Engineer: The target is a STAS-like domain-containing protein from Lachnospiraceae.

Target sequence: MAEKLKVKDIINTKLADDNNKGDCIYNEIVELSKKTDEITVDFEGIQLVNTAFLNNAIGRLFNSKEFDLTKSHITITHLGSDMMPLLKESIKVAKLKYMK

Starting nanobody sequence: QVQLQESGGGLVQAGGSLRLSCTASGRSIDNYNMGWFRQAPGKDREFVAAIRWVDGSTDNAGSVKGRFTISRDNAKNTVYLQMNSLKPEDTAVYYCAARNTLGPLTLESAKYWGQGTQVTVSS

Computed backbone of the complex, before any changes:
């Protein structure tokens, strides 16, 4: 069963732009993963992201003791093409830190 | 919804090379993990290679490591499998597969499949 997490609804703003908002999304993903193995993280209505947010919300999943990407399938939707490079950078940085 | 179309299969002598292409339509593959699987006669479908959308990193099955290289060209919405030093045991139908998740592409996690292209390696 797939569950949808609407980022705007969790952070209550269109601006996904700081670490604390990122942590809120991470925590919601971890909690949903206890109930389902299919999670959609939906960026509909988000006007701005930065790497501070993305590092904590998504990058963190790649080096988490609380979450396993091989068992929980995370899909990113409605992230604009201008924001996608920032997400890729955040994940790249997270994977490098994990591999140190 | 994503549609995948393989091409480039055919007959090739052992030791030869072949490049498979998989062109996606319906959606950009920019956020899709892409991969190749194969099924030889009388055998189960097996993983060959995958490439991740997030950082371009790749995995290869041990049986093809050093011989096969997966790559992607997002501008052309296409993924490639370069197959070198081909052996008769590489004979199979090769399938392109995709999933738009952050985690790895596996036989279990793949959601979209092409119809397959035949590769035949003669001795």
């Amino acid at each position: 069963m797939a569950e949808k997490l609407k980022v705007k609804d969790i952070i209550n703003t269109k601006l996904a732009d700081d670490n604390n908002k990122g942590d809120c999304i991470y925590n919601e993903i971890v909690e949903l993963s206890k109930k389902t193995d299919e999670i959609t993280v939906d960026f509909e209505g988000i006007q701005l992201v930065n790497t501070a947010f993305l590092n904590n919300a998504i990058g963190r999943l790649f080096n988490s003791k609380e979450f396993d990407l091989t068992k929980s399938h995370i899909t990113i939707t409605h992230l604009g093409s201008d924001m996608m490079p920032l997400l890729k950078e955040s994940i790249k940085v997270a994977k490098l830190k994990y591999m140190k | 919804q994503v549609q995948l179309q393989e091409s480039g299969g055919g007959l090739v002598q052992a030791g030869g090379s072949l490049r498979l292409s998989c062109t996606a339509s319906g959606r950009s593959i920019d956020n899709y993990n892409m991969g190749w699987f194969r099924q030889a006669p009388g055998k189960d479908r097996e993983f060959v290679a995958a490439i991740r959308w997030v950082d371009g990193s790749t995995d290869n099955a041990g049986s093809v490591k050093g011989r096969f290289t997966i790559s992607r060209d997002n501008a052309k919405n296409t993924v490639y499998l370069q197959m070198n030093s081909l052996k008769p045991e590489d004979t199979a139908v090769y399938y392109c597969a995709a999933r738009n998740t952050l985690g790895p592409l596996t036989l279990e996690s793949a959601k979209y499949w092409g119809q397959g292209t035949q590769v035949t390696v003669s001795s």

Analyst: All structures here are computed, and each gain, loss or tie in binding is a prediction rather than a measurement.

Engineer: Numbering sequentially along each chain, the first step changes the binder's Asp30 to Ser, Thr101 to Phe and Leu105 to Thr. What happens?

Analyst: Asp30, in CDR1, forms a salt bridge with the target's Lys88. In CDR3, Thr101 rests against the target's His73 and Ile74, while Leu105 has no lasting contact. Predicted affinity falls sharply, and no reliable binding arrangement emerges. Losing the salt bridge may contribute, but the substitutions can't be separated.

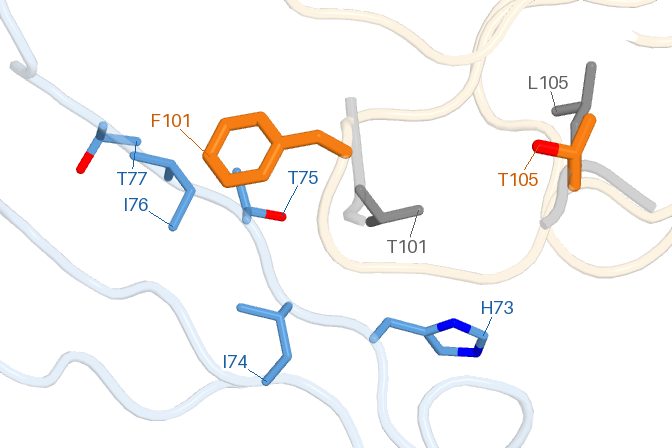
Thr101 to Phe and Leu105 to Thr, overlaid on the parent pose near the target's His73 to Thr77, with old side chains gray, new ones orange and target residues blue. In every panel, a dashed line is a polar contact in that particular model; the text goes by what most predictions agree on, which may be fewer bonds.

Engineer: What about Ser28 to Thr, Arg52 to Tyr and Thr101 to Arg?

Analyst: Ser28 in CDR1 has no consistent partner, Arg52 in CDR2 sits near the target's like-charged Lys95, and Thr101 meets its His73 and Ile74. The variant ranks far lower, with its placement uncertain. Any relief of charge repulsion seems to be outweighed.

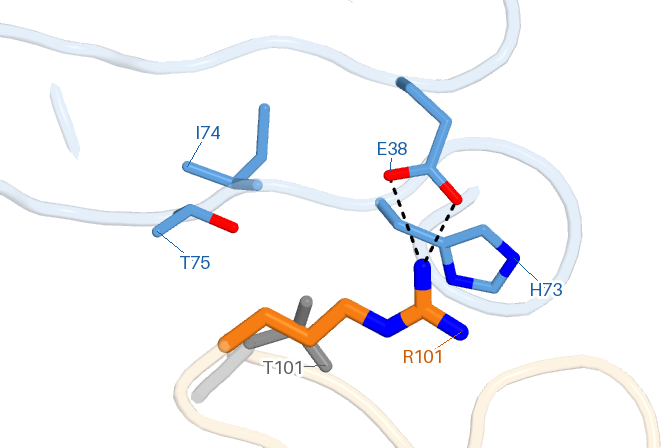
Thr101 to Arg beside the target's Glu38, His73, Ile74 and Thr75.

Engineer: And Asn31 to Gln alone?

Analyst: This CDR1 asparagine only grazes the target's Ile76 and Met84. Predicted affinity rises. Gln31 settles against Met84, and the binder's Pro104 gains contact with the target's Leu69. An extra methylene probably gives the reach needed to pack while keeping the amide. This becomes the parent sequence.

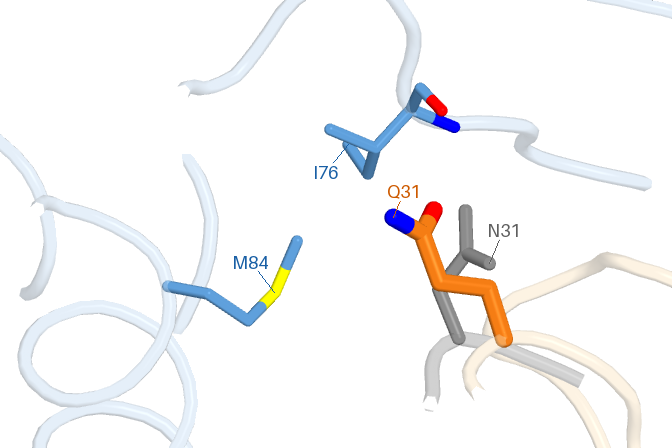
Asn31 to Gln with the target's Ile76 and Met84.

Engineer: Next come Thr101 to Ile, Ser109 to Ala and Lys111 to Arg, all in CDR3.

Analyst: Thr101 lies against the target's His73 and Ile74, Ser109 brushes His73, and Lys111 has no regular partner. This set comes out far behind in the prediction and cannot be placed reliably. Two hydroxyl groups disappear near the target's strand, which could matter, though no cause is isolated.

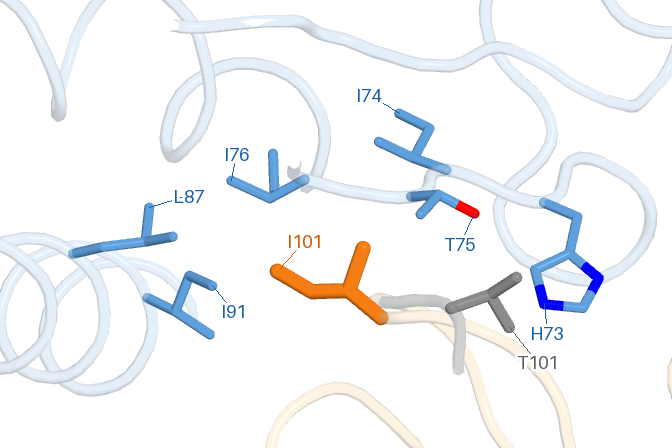
Thr101 to Ile amid the target's His73 to Ile76, Leu87 and Ile91.

Engineer: How do Asn100 to Thr, Leu107 to Pro and Ser109 to Ala fare?

Analyst: The backbone of Asn100 hydrogen-bonds to the target's Thr75, Leu107 makes no sustained contact, and Ser109 skims the target's His73. The combination is predicted to destabilize the complex greatly, leaving no dependable structure. Proline restricts the backbone and might distort CDR3, but either companion could be responsible.

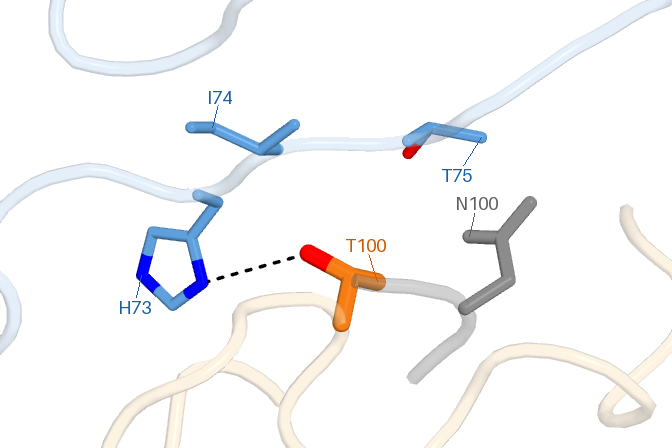
Asn100 to Thr near the target's His73, Ile74 and Thr75.

Engineer: What does Asn100 to Thr do by itself?

Analyst: It alters the residue whose backbone bonds to the target's Thr75. Predicted affinity drops steeply, with no trustworthy pose, so the proline wasn't needed for the previous loss. Threonine branches close to the backbone and may disfavor the loop shape this parent sequence uses.

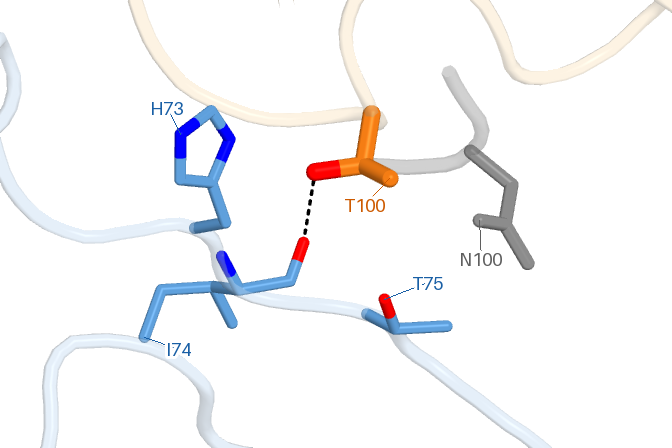
The lone Asn100 to Thr substitution by the target's His73 to Thr75.

Engineer: Suppose we take Asp55 to Glu, Asn100 to Gln and Thr101 to His.

Analyst: Asp55 in CDR2 pairs with the target's Lys95, while Asn100 and Thr101 meet its strand from His73 to Thr75. That ranks much lower, and the docking is unresolved. Keeping the charge and the amide isn't enough, perhaps because all the new side chains need more room.

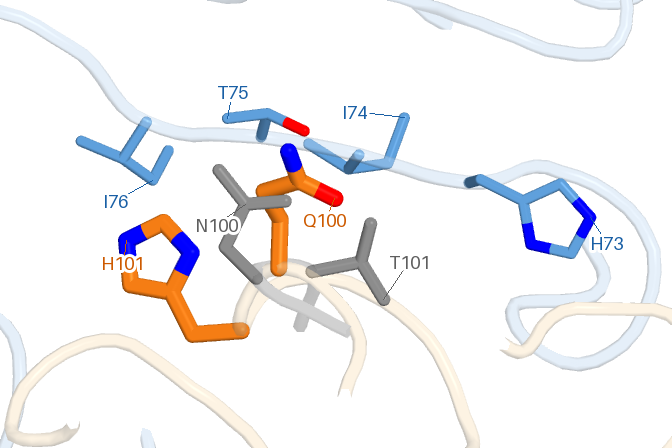
Thr101 to His and Asn100 to Gln, overlaid on the parent pose at the target's His73 to Ile76.

Engineer: And Arg99 to Leu, Pro104 to Gly and Ser109 to Gly?

Analyst: Arg99 makes a salt bridge with the target's Glu38 and leans on His73, which Ser109 touches lightly. Pro104 contacts the target's Leu69 and Thr70. The prediction puts this variant far behind, without a settled pose. The glycines may leave CDR3 too flexible just as it loses a charged anchor.

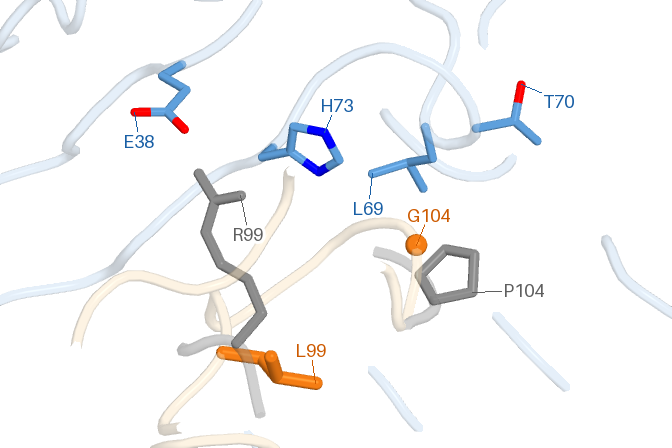
Pro104 to Gly and Arg99 to Leu with the target's Glu38, Leu69, Thr70 and His73.

Engineer: What about Thr101 to Ile with nothing else?

Analyst: The threonine sits against the target's His73 and Ile74. Replacing it is predicted to destabilize the complex severely, and no clear arrangement remains. This alone could account for the earlier loss in combination. Isoleucine keeps the branching but swaps the hydroxyl for a larger nonpolar group, which may fit poorly here.

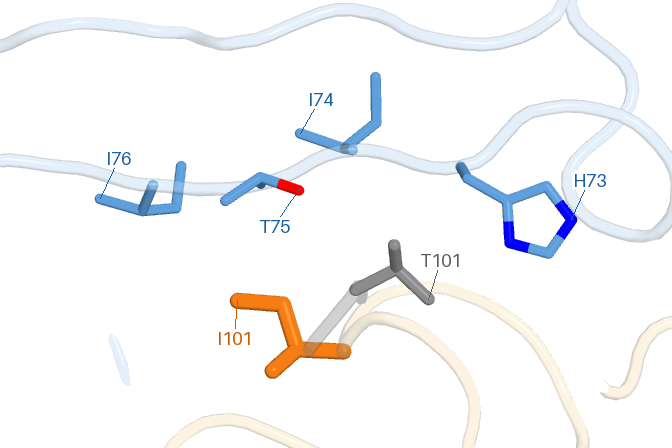
Thr101 to Ile next to the target's His73 to Ile76.

Engineer: Now Ser57 to Arg, Arg99 to Lys and Leu102 to Tyr.

Analyst: Ser57 in CDR2 just reaches the target's Lys95, and Arg99 engages its Glu38 and His73. Leu102 nestles among the target's Phe62, Ile74 and Ile76, bonding backbone to backbone with Ile74. Predicted affinity falls a long way, and the pose is undetermined. Tyrosine may crowd that hydrophobic patch, or Arg57 may repel Lys95.

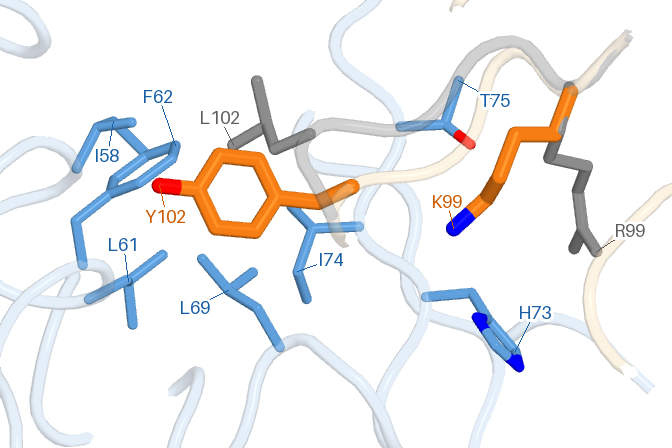
Leu102 to Tyr and Arg99 to Lys, overlaid on the parent pose near the target's Leu61, Phe62, His73 and Ile74.

Engineer: How does Thr101 to Phe behave alone?

Analyst: Again the starting point is threonine against the target's His73 and Ile74. The variant ranks about level, and the parent sequence stays. The binder shifts so that Phe101 meets the target's Ile74 and Ile91, its backbone bonding to Lys95. The binder's Gln31 and Tyr32 gain hydrogen bonds to Ile76 and His73 respectively, and Arg52 leaves Lys95, but the Asp55 and Arg99 salt bridges go. Gains and losses seem to cancel, so size alone can't explain the isoleucine result.

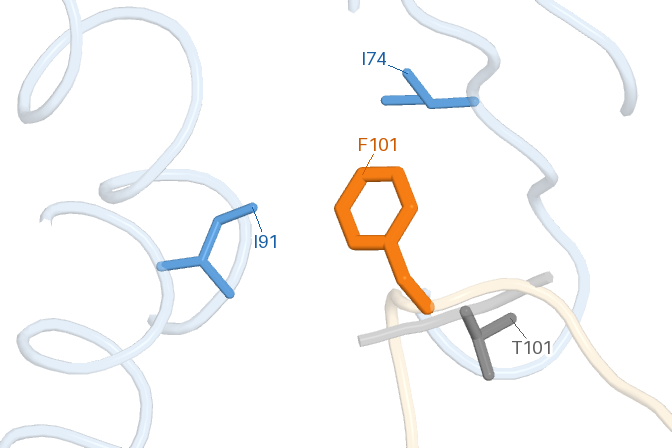
Thr101 to Phe with the target's Ile74 and Ile91, the old binder overlaid on the new pose.

Engineer: What if Arg99 to Leu, Asn100 to Thr and Lys111 to Arg come together?

Analyst: Arg99 holds the target's Glu38 and His73, Asn100 bonds through its backbone to Thr75, and Lys111 has no stable contact. Predicted affinity rises sharply, making this the parent sequence.

The binder repositions. Arg111 forms salt bridges with the target's Asp37 and Glu38, lies against His73 and bonds to the Lys71 backbone. Thr100 fits along the target's loop from Thr70 to Ser72 and bonds to the Leu69 backbone, while Leu99 only skims His73. The binder's Arg27 also pairs with Glu38, and Gln31 bonds to the Ile76 backbone. Some contacts go: Trp53 leaves Met84, Leu102 loses its backbone bond to Ile74, and Asp55 trades Lys95 for Lys92.

Engineer: Which substitution deserves the credit?

Analyst: None can be singled out. Each appeared earlier in a variant that ranked far lower, Thr100 even by itself. Plausibly, removing Arg99 frees the acidic patch for Arg111, whose guanidinium can bond to several partners, and threonine suits the resulting pose.

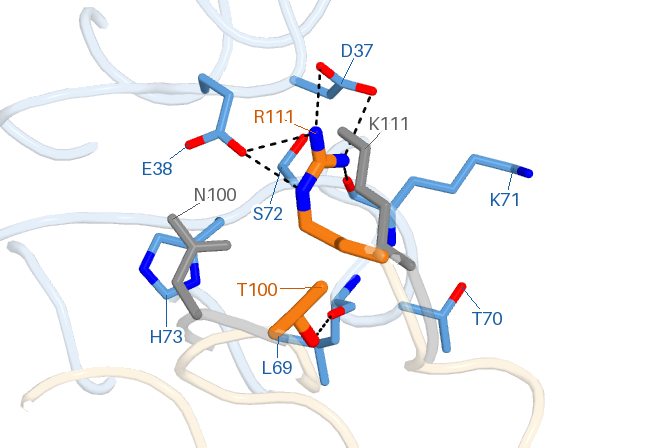
Asn100 to Thr and Lys111 to Arg with the target's Asp37, Glu38 and Leu69 to His73, the old binder overlaid on the new pose.

Engineer: From there, what about Tyr32 to Asn, Asp55 to Gly and Ser109 to Lys?

Analyst: Tyr32 in CDR1 rests on the target's His73, Asp55 pairs with Lys92, and Ser109 grazes Thr70. The result ranks far lower and has no credible pose. Giving up an aromatic contact and a salt bridge together is a likely cost.

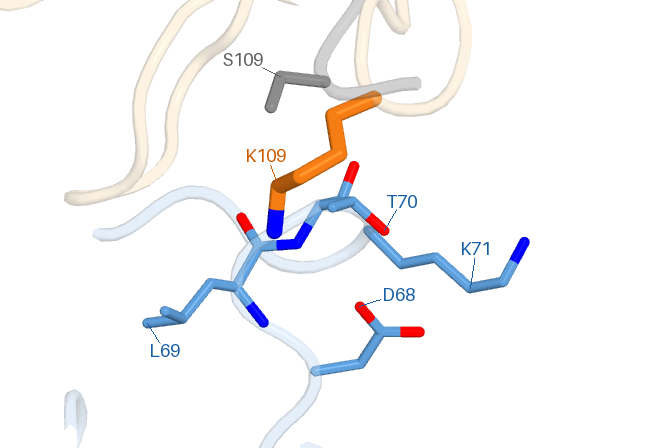
Ser109 to Lys, overlaid on the parent pose by the target's Asp68 to Lys71.

Engineer: And Thr101 to His, Leu102 to His and Ser109 to His?

Analyst: Thr101 now hydrogen-bonds to the target's His73 and the Ile74 backbone. Leu102 sits among the target's Leu61, Phe62, Leu69 and Ile91, and Ser109 lightly meets Thr70. These substitutions are predicted to destabilize the complex badly, leaving its geometry unclear. Polar rings probably suit neither threonine's bonding pattern nor leucine's greasy surroundings.

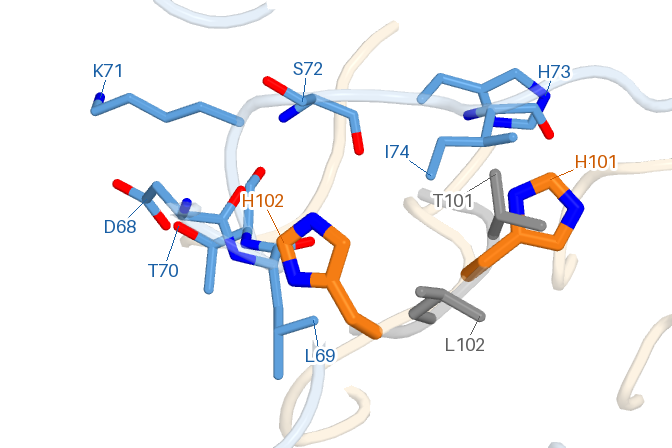
Leu102 to His and Thr101 to His, overlaid on the parent pose along the target's Asp68 to Ile74.

Engineer: What happens on returning Gln31 to Asn?

Analyst: Gln31 both lies against the target's Ile76 and bonds to its backbone. The reversal comes out far behind in the prediction. Asn31 keeps the hydrogen bond but loses the packing, and the binder's Arg111 no longer presses against Glu38. Length seems to matter in both poses, although these modest contact changes hardly explain so large a drop.

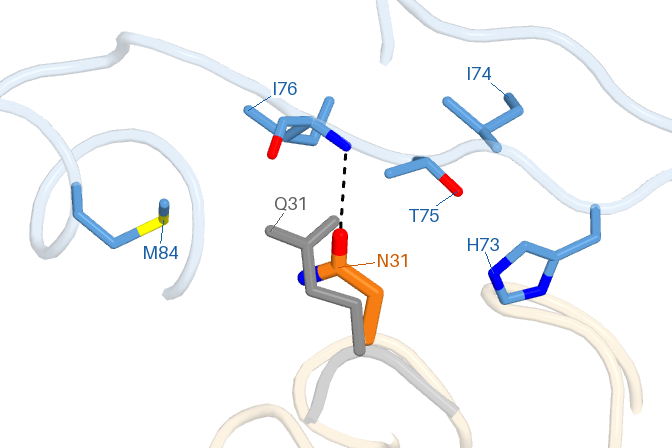
Gln31 to Asn near the target's His73 to Ile76 and Met84.

Engineer: Consider Arg27 to Asn, Val54 to Gln and Gly103 to Leu.

Analyst: Arg27 in CDR1 pairs with the target's Glu38. Val54 in CDR2 lies on its helix at Lys88, Ile91 and Lys92, and Gly103 in CDR3 brushes Leu69 and Lys95. Predicted affinity plunges, with no convincing placement. The lost charge, a polar group on the helix or new bulk in the loop could each contribute.

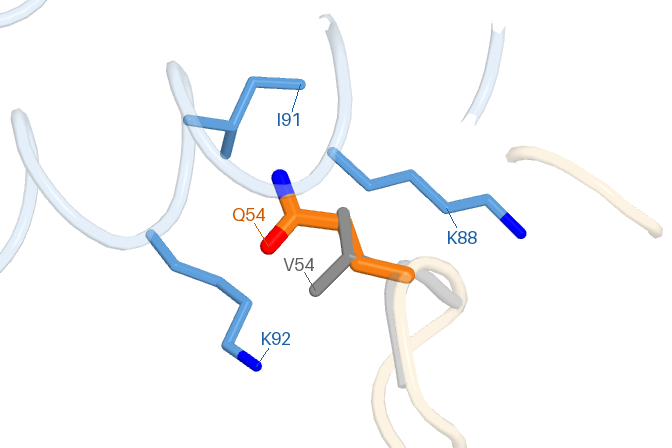
Val54 to Gln, overlaid on the parent pose at the target's Lys88, Ile91 and Lys92.

Engineer: What about just Ser109 to Thr?

Analyst: The serine makes only glancing contact with the target's Thr70. This variant ranks lower. Thr109 does pack against Thr70, but the binder's Thr100, Pro104 and Glu108 all lose their contact with it. The added methyl appears to nudge its neighbors away.

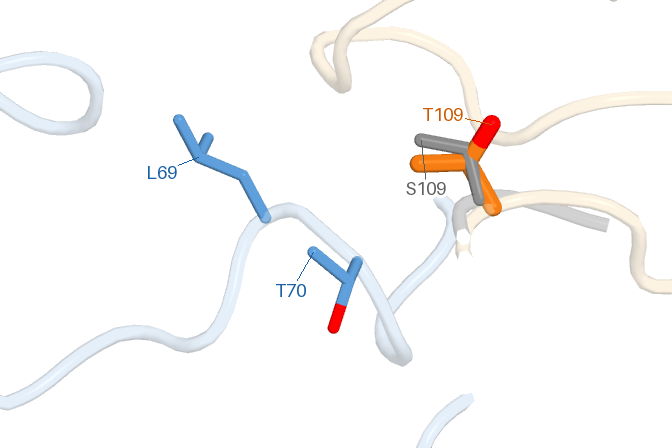
Ser109 to Thr beside the target's Leu69 and Thr70.

Engineer: And Tyr32 to Arg, Pro104 to Gln and Ser109 to Thr?

Analyst: Tyr32 contacts the target's His73, Pro104 its Thr70 and Met99, and Ser109 skims Thr70. In the prediction this lands far behind, with no well-defined pose. Thr109 was already unfavorable, and losing the aromatic ring and the rigid proline probably adds to that.

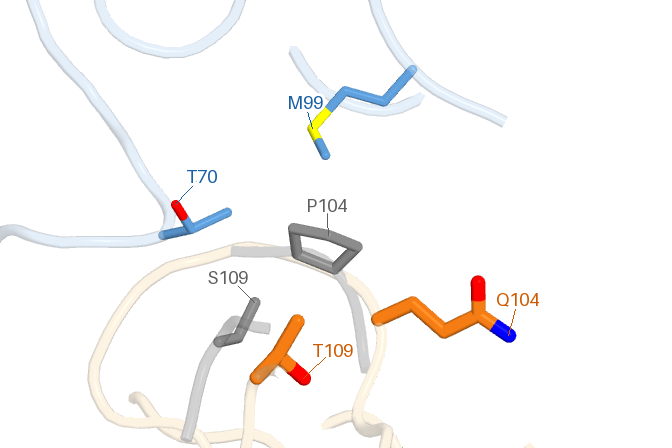
Pro104 to Gln and Ser109 to Thr with the target's Thr70 and Met99.

Engineer: Which design is best overall?

Analyst: The one carrying Asn31 to Gln, Arg99 to Leu, Asn100 to Thr and Lys111 to Arg. It ranks far higher than the start, and its interface is predicted with confidence.

Final sequence: QVQLQESGGGLVQAGGSLRLSCTASGRSIDQYNMGWFRQAPGKDREFVAAIRWVDGSTDNAGSVKGRFTISRDNAKNTVYLQMNSLKPEDTAVYYCAALTTLGPLTLESARYWGQGTQVTVSS

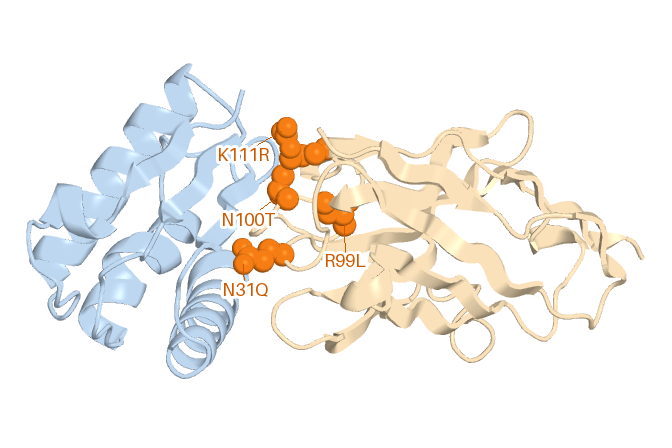
The whole final complex, with the target pale blue, the binder pale orange and side chains that differ from the start as orange spheres.

Engineer: So what does this target want from a binder?

Analyst: The predictions favor arginines at binder positions 111 and 27 facing the target's acidic Glu38, with Arg111 also reaching Asp37. Along the target's Leu69 to Ile76, they favor small hydrogen-bonding threonines at 100 and 101, glutamine's reach at 31, and the rings of Tyr32 and Pro104. Nonpolar side chains cover the hydrophobic surface: the binder's Leu102 against Leu61, Phe62, Leu69 and Ile91, and its Trp53 and Val54 against the helix at Lys88 and Ile91. Nearby, the binder's Asp55 complements Lys92. Many of these preferences rest on contacts and grouped substitutions, so they are less certain than the one at 31.

The predictions argue against shortening Gln31, enlarging Ser109 and, in the earlier pose, isoleucine at 101. More tentatively, they discourage polar replacements for Leu102 or Val54. They also favor treating Leu99, Thr100 and Arg111 as a set, since Thr100 without its partners ranks far lower.